# Mutating a minibinder against a DUF538 family protein

The target was a DUF538 family protein from Magnoliopsida.

Target sequence: MACQQRQIIEQQRNEAEIFKGEAICKQKSRLLLDEMLLPRGLLPLDNIVEMGINRVTGFVWLRQRQKKVHRFNAIGRTVSFDTEVTAFVEEHVMRRITGVKTKELFVWLPVSTIFIDDPSSNKILFANSSGIARSFPLSAFNLQEDQTPQQHLRPQSTTNFF

Starting binder sequence: SKYINIDDNPEAILDFFTREELKEQLEEAIKDPNISEEERKIYKEFLEALKKGDGEFKELVKEKAPEILEERKKQ

Backbone model:
Amino acid sequence: MACQQRQIIEQQRNEAEIFKGEAICKQKSRLLLDEMLLPRGLLPLDNIVEMGINRVTGFVWLRQRQKKVHRFNAIGRTVSFDTEVTAFVEEHVMRRITGVKTKELFVWLPVSTIFIDDPSSNKILFANSSGIARSFPLSAFNLQEDQTPQQHLRPQSTTNFF
Amino acid sequence: SKYINIDDNPEAILDFFTREELKEQLEEAIKDPNISEEERKIYKEFLEALKKGDGEFKELVKEKAPEILEERKKQ
């Protein structure tokens, strides 16, 4: 598994934009989610040290210093993020995810796909590679520290013309 | 569609693991210091039902799944 994941990263690097540093990686990962119309809280990661984005393929990788286990309080669910997380990302979808697991009852279940099927439903789905899926309210994945929807949607400054 | 949504039947996850894998996952879950004592008690009941090897384990999980989710929300 780790060998395959690194081979894919190597294939993707040539055309990828690569960011290093926790501050910029945190910013870029959140902006990517905005761009793909996914909630920023899907990646509650504060210690990403490297991120790559291949815009030709949609491939993204994240490297963090240590594994993170995060509890989404609004839904009472725990998700683990490995030191290396990869996915193919497009509007409303993360697919072929590696390095992410959910706690389902007493088992850790790998997440393969996260997607919004009906944008009007306020639902997001997490599915494994065998097709097992859970739905959750989209609002459970909002970041409380960022209350601005999207920065590029802010209107241009108004200037009075004579 | 190609997804099996388990919102209403979370016990369906059990079909994707062997009995030995479920036993190992239960034993590890029971040791987790971050779960409530009520959740730990439920997992011990699951382990006992799994060891018996009759058909009741999956129904017990179905019955108790709402209690597990409620315990996690209290945290």

All structures and binding changes described here were computed, not measured.

## Y43R and K73V

The first candidate, carrying Y43R and K73V, was a poorer predicted binder than the starting design, which remained the current lead. Tyr43, in the binder's third helix, had packed against the target's Phe106 and hydrogen-bonded to the backbone of Leu105. Arginine kept only the packing, and its charge may have suited this hydrophobic loop poorly. Val73 also gave up a faint contact with the target's Arg71.

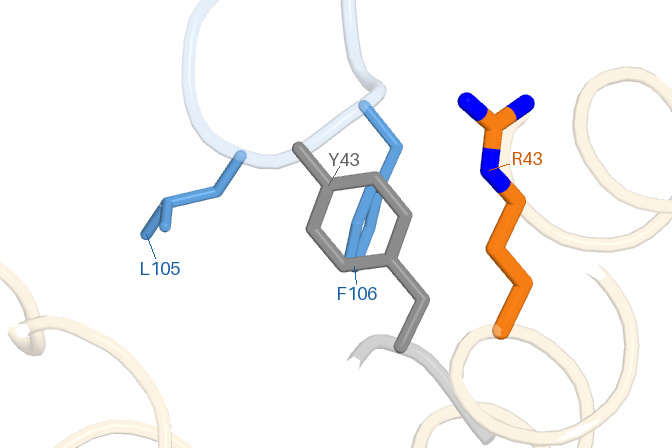
Y43R beside the target's Leu105 and Phe106, with the old side chain in gray, the new one in orange and target residues in blue. Each close-up shows one of several predicted models, with close polar atoms joined by dashes; the discussion ignores those that don't recur across predictions.

## N5Q and Q25R

Combining N5Q with Q25R left predicted binding about the same, and neither was kept. Binder residue 5 only grazed the target in either form. In the second helix, Arg25 lay against the target's Phe106 and Val107 as glutamine had, probably because both side chains offer a nonpolar stalk.

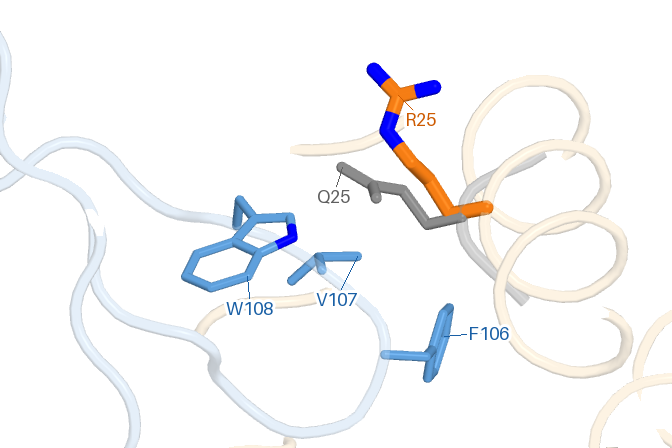
Q25R near the target's Phe106, Val107 and Trp108.

## F16V and Y43F

With F16V and Y43F, the modelled interaction got stronger, and this candidate became the current lead. In the first helix, Phe16 had rested on the target's Ser130 and Ile132, whereas valine met Leu109. Phe43, lacking tyrosine's hydroxyl, traded the backbone hydrogen bond for packing against the target's Leu105 while still touching Phe106. Both new contacts were hydrophobic, but neither mutation could be credited alone.

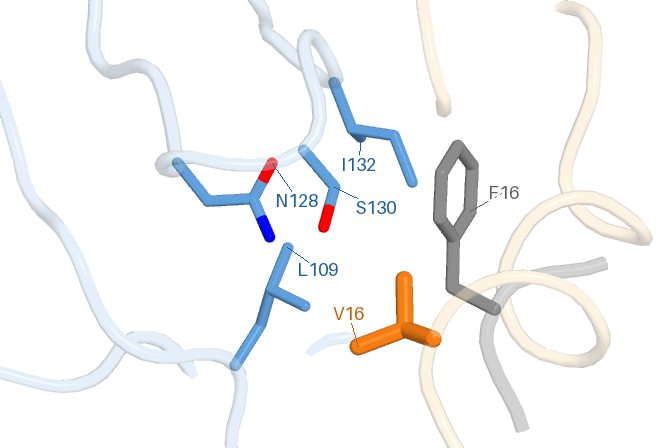
F16V among the target's Leu109, Asn128, Ser130 and Ile132.

## A12T and Q75R

The pair A12T and Q75R made no appreciable difference to predicted binding and was set aside. Threonine loosened the contact that the binder's Ala12 had made with the target's Ile132, while the terminal Arg75 gained a backbone hydrogen bond with the target's Arg71. These changes may have cancelled, or both may have mattered little.

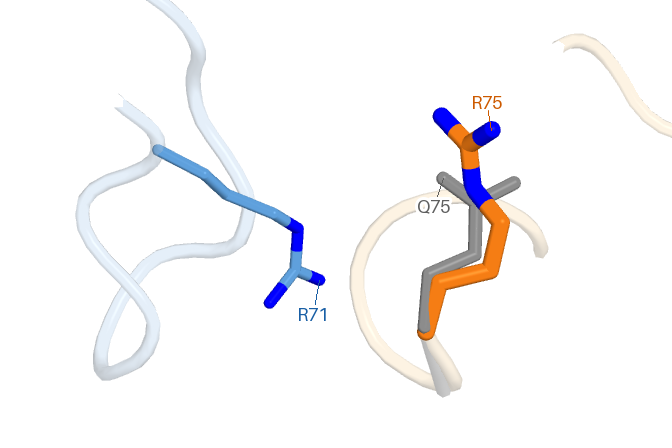
Q75R next to the target's Arg71.

## A65Q

A65Q gave a candidate expected to bind about as well as the current lead, which stayed in place. Ala65, in the fourth helix, had nestled against the target's Leu105. Glutamine only brushed it, and the binder's Ile68 lost its packing there too, suggesting that these particular contacts were dispensable.

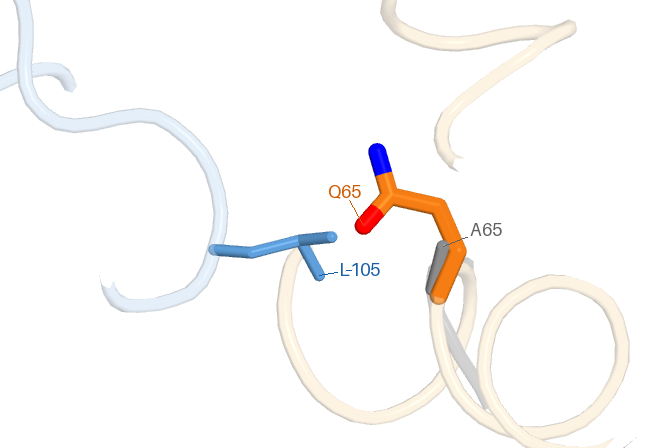
A65Q beside the target's Leu105.

## D7T and A29K

Together, D7T and A29K were predicted to weaken binding greatly and were discarded. Threonine removed the salt bridge between the binder's Asp7 and the target's Arg77. In the second helix, Ala29 had packed on the target's Phe106, whereas lysine brought a positive charge close to Lys103. The binder's Ile6 also lost its backbone hydrogen bond with the target's Ala133. Lost attraction and new repulsion could both have contributed.

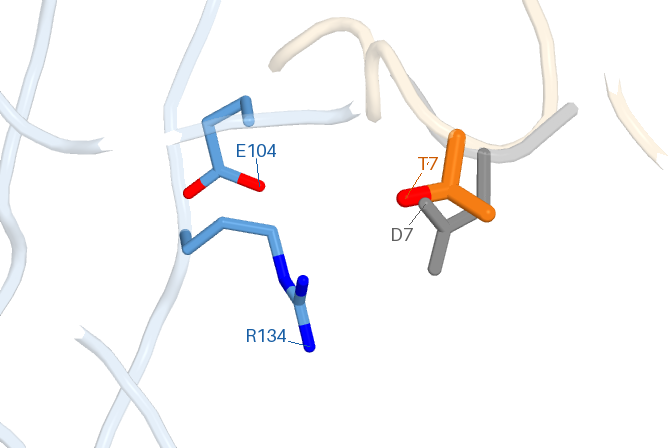
D7T near the target's Glu104 and Arg134, with the old binder laid onto the new pose.

## I4E and R72L

The modelled interaction held steady with I4E and R72L, so the current lead was retained. Binder residue 4 still hydrogen-bonded to the target's Gly131 and Ala133, a pairing between backbones that can survive a change of side chain. In the fourth helix, Leu72 kept the backbone hydrogen bond to the target's Arg71 but lost arginine's hydrogen bond and packing with Leu105.

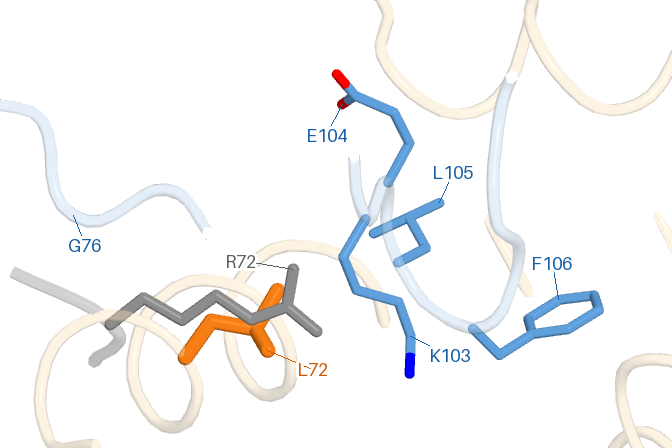
R72L near the target's Gly76, Lys103, Glu104, Leu105 and Phe106.

## P10V and L26W

The candidate bearing P10V and L26W was a far poorer predicted binder and was dropped. Pro10, in the first helix, had only skimmed the target's Leu105, and valine made no lasting contact. Leu26, in the second helix, had packed against the target's Phe106; tryptophan instead hydrogen-bonded to the backbone of Leu105. Its bulk may have disrupted the fit around Phe106, although removing proline could also have altered the binder's shape.

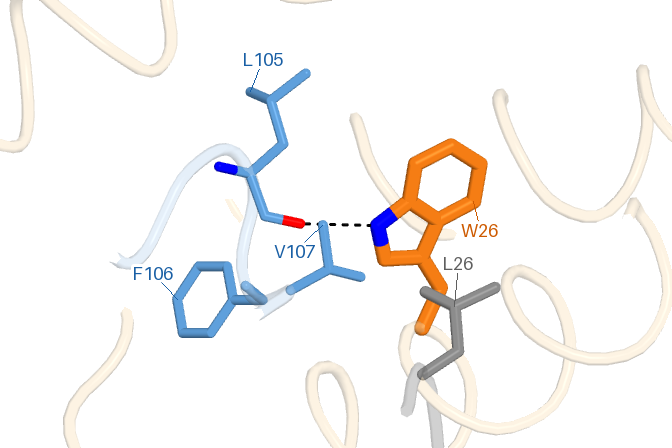
L26W beside the target's Leu105, Phe106 and Val107.

## F43T

On its own, F43T was predicted to weaken binding, so Phe43 stayed. Its ring had covered the target's Leu105 and Phe106, while the short, polar threonine scarcely reached Phe106. The binder's Glu39 and Ile42 picked up contacts with Phe106, apparently without compensating. Taken with the arginine candidate, this suggested that position 43 needed a large hydrophobic ring.

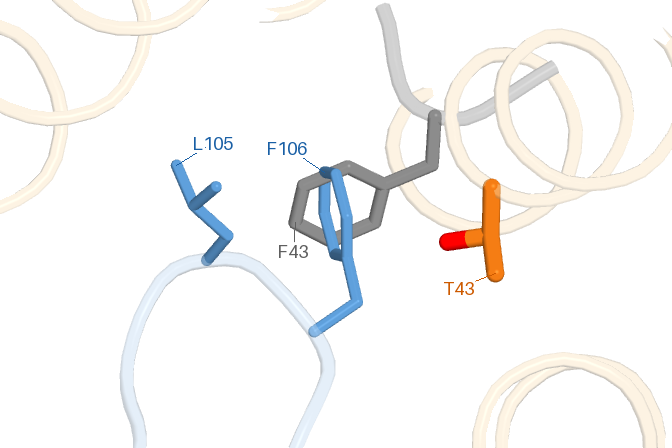
F43T facing the target's Leu105 and Phe106.

## Q75E

Predicted binding was essentially unchanged by Q75E, which was not adopted. Like glutamine, the binder's terminal glutamate made only glancing contact with the target's Arg71. Opposite charges were available, but no salt bridge formed, perhaps because the chain end was mobile.

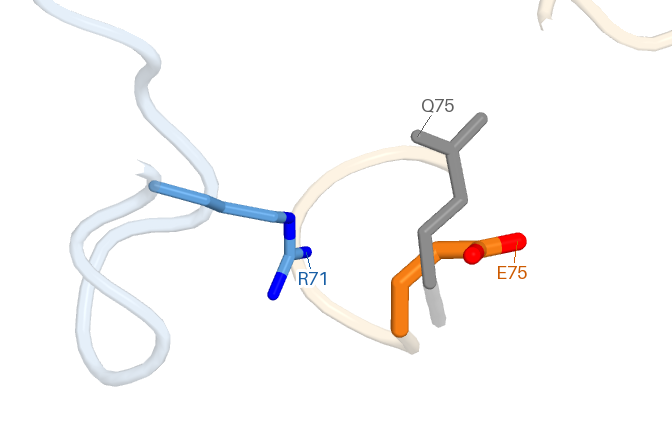
Q75E next to the target's Arg71.

## F17V and A29P

F17V with A29P was expected to give a weaker binder, and the current lead stood. Phe17, in the loop after the first helix, had packed on the target's Val107 and Leu109, which the smaller valine hardly reached. Residue 29 left the target's Phe106 for Phe161, and proline, unable to donate a backbone hydrogen bond, may have distorted the second helix. Either mutation could have caused the decline.

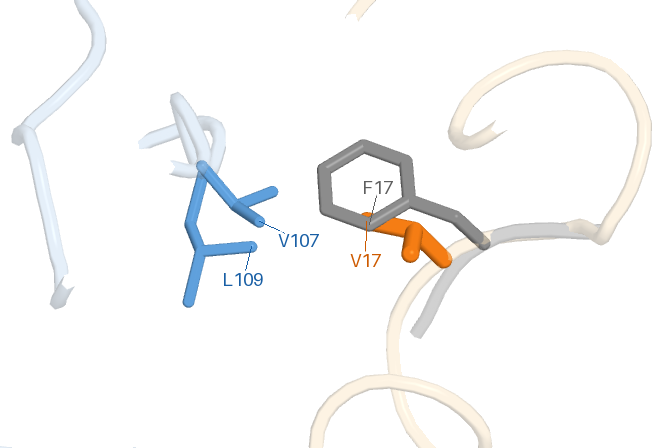
F17V near the target's Val107 and Leu109, with the old binder laid onto the new pose.

## D7E

D7E neither strengthened nor weakened predicted binding noticeably and was not kept here. The binder's Asp7 had paired with the target's Arg77 while sitting near the like-charged Glu104. The longer glutamate escaped that repulsion, formed salt bridges with Arg77 and Arg134, and packed against the latter. These contacts did not explain the lack of improvement.

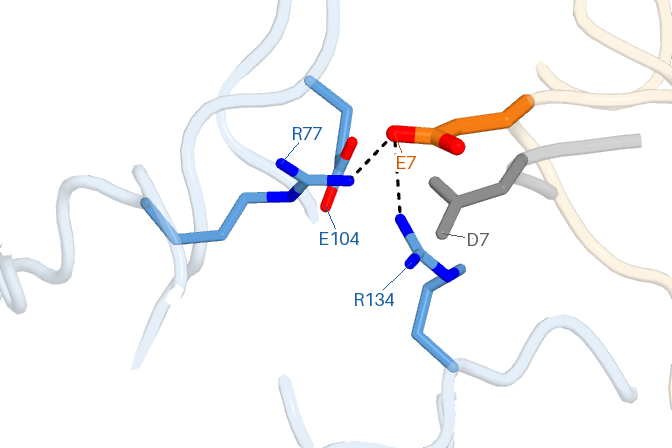
D7E among the target's Arg77, Glu104 and Arg134.

## K64Y and R72L

A candidate with K64Y and R72L matched the current lead in predicted binding and did not replace it. Binder residue 64 had no persistent target contact as lysine or tyrosine. Leu72 again kept the backbone bond to the target's Arg71 and lost the hydrogen bond to Leu105, though this time it packed against that residue. Arginine seemed unnecessary here.

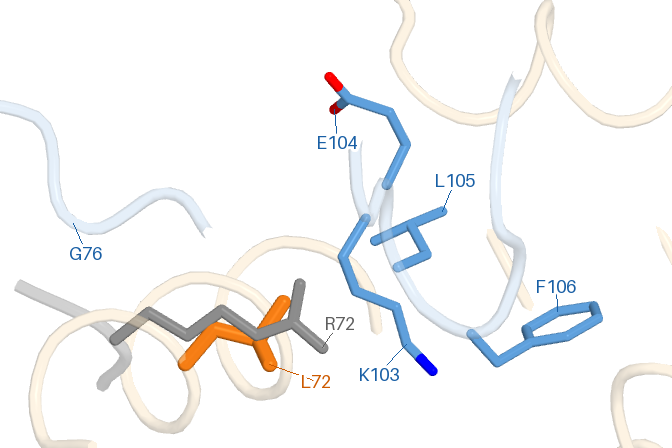
R72L near the target's Gly76, Lys103, Glu104, Leu105 and Phe106.

## N5L and L22W

The modelled interaction got weaker with N5L and L22W, and both were left behind. Leu5 packed on the target's Ala133, which asparagine had only grazed. In the second helix, Trp22 added the target's Val107 to leucine's contact with Phe106. Meanwhile, the binder's Ala12 and Ile13 lost their packing on the target's Ile132 and Phe106, respectively, so the larger side chains may have displaced their neighbors.

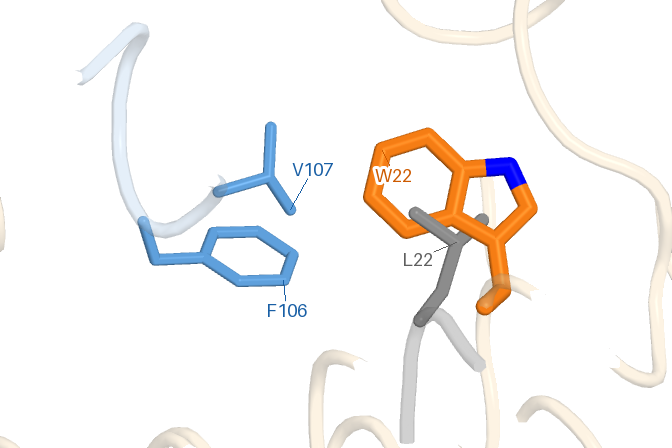
L22W beside the target's Phe106 and Val107.

## K2S and Q75W

K2S and Q75W together had little effect on predicted binding and were not carried forward. Binder residue 2 stayed at the fringe of the target's Gly131, while Trp75 now lay against the target's Arg71. None of the side chains tried at position 75 had brought a gain, suggesting that it contributed little.

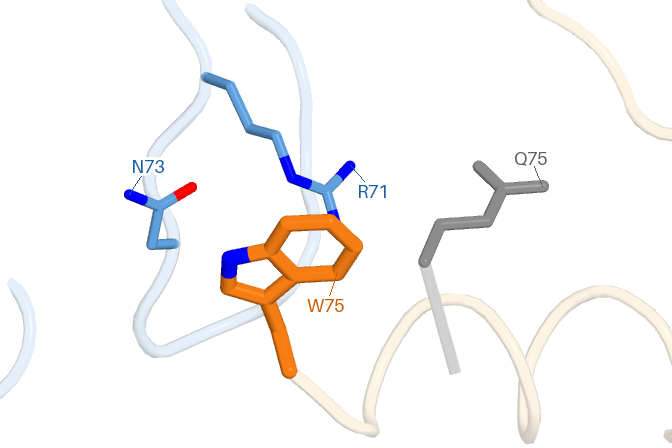
Q75W near the target's Arg71 and Asn73, with the old binder laid onto the new pose.

## F17Y

F17Y produced an equally good predicted binder, and the current lead kept Phe17. Tyrosine preserved the packing on the target's Val107, lost that on Leu109 and hydrogen-bonded to the backbone of Trp108. Unlike valine, it retained an aromatic ring, which probably supplied the reach this position needed.

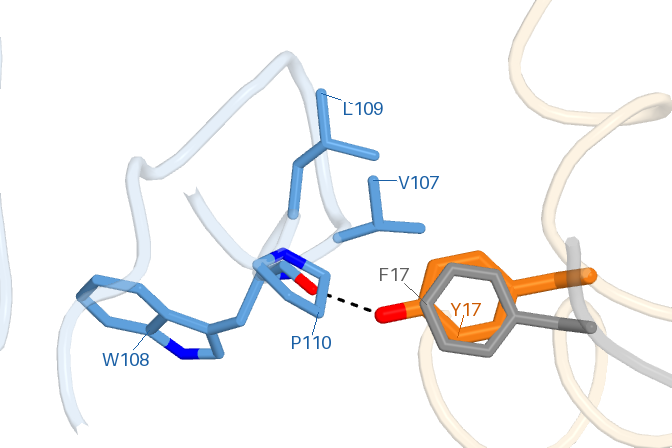
F17Y along the target's Val107, Trp108, Leu109 and Pro110.

## L26K and F57I

The combination of L26K and F57I was expected to be a much weaker binder and was rejected. Lys26 still touched the target's Phe106 and hydrogen-bonded to its backbone, but placed a charge in hydrophobic surroundings, a plausible cost. In the fourth helix, isoleucine lost Phe57's contact with Phe106, and the binder's Ile13 and Ala29 also lost theirs. The two mutations' effects could not be separated.

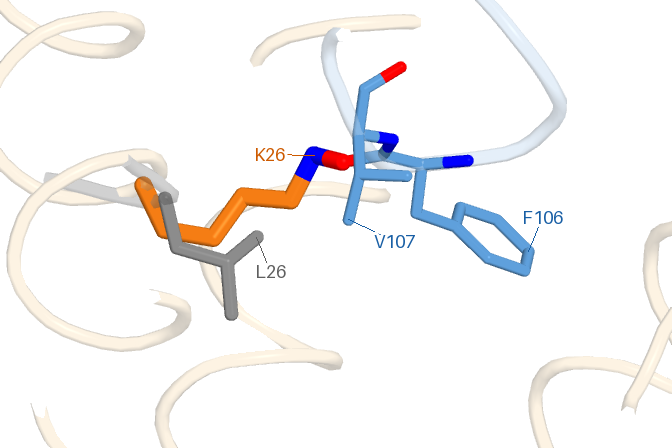
L26K beside the target's Phe106 and Val107, with the old binder laid onto the new pose.

## R72Q

R72Q was predicted to strengthen binding, and this candidate became the current lead. Glutamine kept the backbone hydrogen bond to the target's Arg71 and the hydrogen bond to Leu105's backbone, although it no longer packed on Leu105. Elsewhere, the binder's Ile6 gained contact with the target's Ala133, and Ile13 with Glu104 and Leu105. Glutamine may have helped by shedding positive charge near the target's Arg71 and Lys103 while preserving the hydrogen bond that leucine could not make.

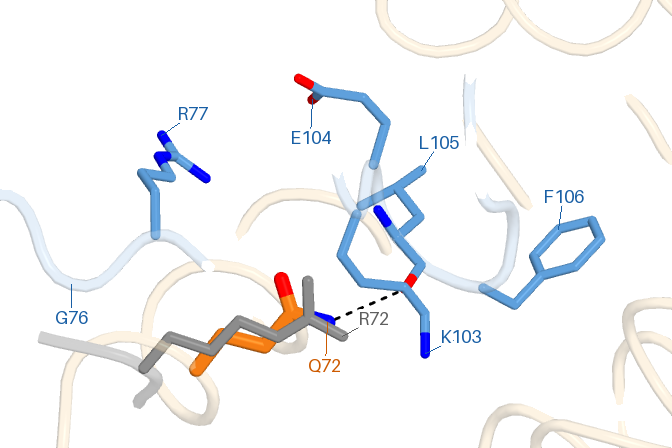
R72Q near the target's Gly76, Arg77, Lys103, Glu104, Leu105 and Phe106.

## D7E and F57L

Adding D7E and F57L gave a better predicted binder, and both were kept. The binder's Asp7 had by now switched its salt bridge to the target's Arg134, and glutamate maintained it. Leu57 gave up phenylalanine's contact with the target's Phe106. The contacts did not explain the gain, and although D7E alone had been neutral, that was in an earlier lead, so F57L could not take sole credit.

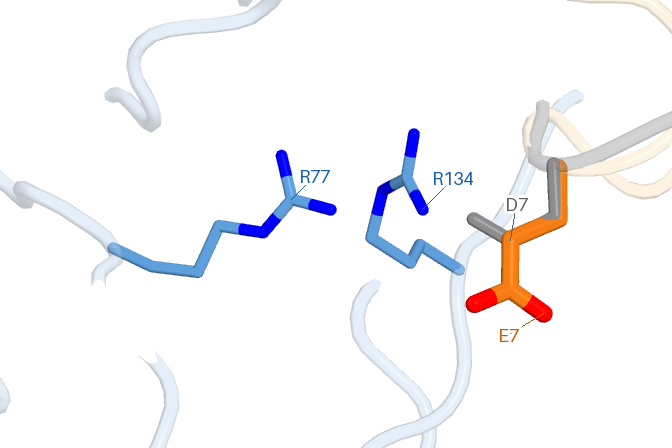
D7E near the target's Arg77 and Arg134.

## What the predictions favor

The best design was this last candidate, which combined D7E, F16V, Y43F, F57L and R72Q and was a far better predicted binder than the start.

Final binder sequence: SKYINIEDNPEAILDVFTREELKEQLEEAIKDPNISEEERKIFKEFLEALKKGDGELKELVKEKAPEILEEQKKQ

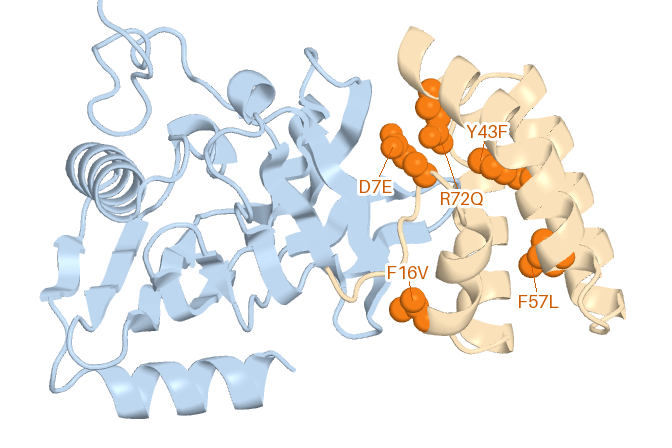
The final complex, with the target in pale blue, the binder in pale orange and the side chains that differ from the start as orange spheres.

The predictions favored a hydrophobic cradle around the target's Leu105 and Phe106. Binder residues Leu14, Leu22, Leu26, Ala29, Phe43 and Phe46 surrounded Phe106, while Ile13, Phe43 and the fourth helix met Leu105. An aromatic ring at 43 had the clearest support, whereas the one at 57 proved dispensable. On the adjoining target strand, Val107 and Leu109 were well served by an aromatic residue at binder position 17, with valine beside it at 16.

The binder's N-terminal segment formed a second anchor. Ile4 and Ile6 paired through their backbones with the target's Gly131 and Ala133, and Tyr3 packed on Phe115 and Ala127. The stronger predicted binders kept an acidic residue at binder position 7 within reach of target arginines, and benefited from a neutral hydrogen-bonding side chain at 72. Changing the terminal residue offered little.

The predictions argued against a small polar side chain at binder position 43. With less certainty, because the mutations came in pairs, they also disfavored positive charge at 26, 29 or 43, tryptophan at 22 or 26, proline at 29, and loss of the ring at 17 or the acid at 7.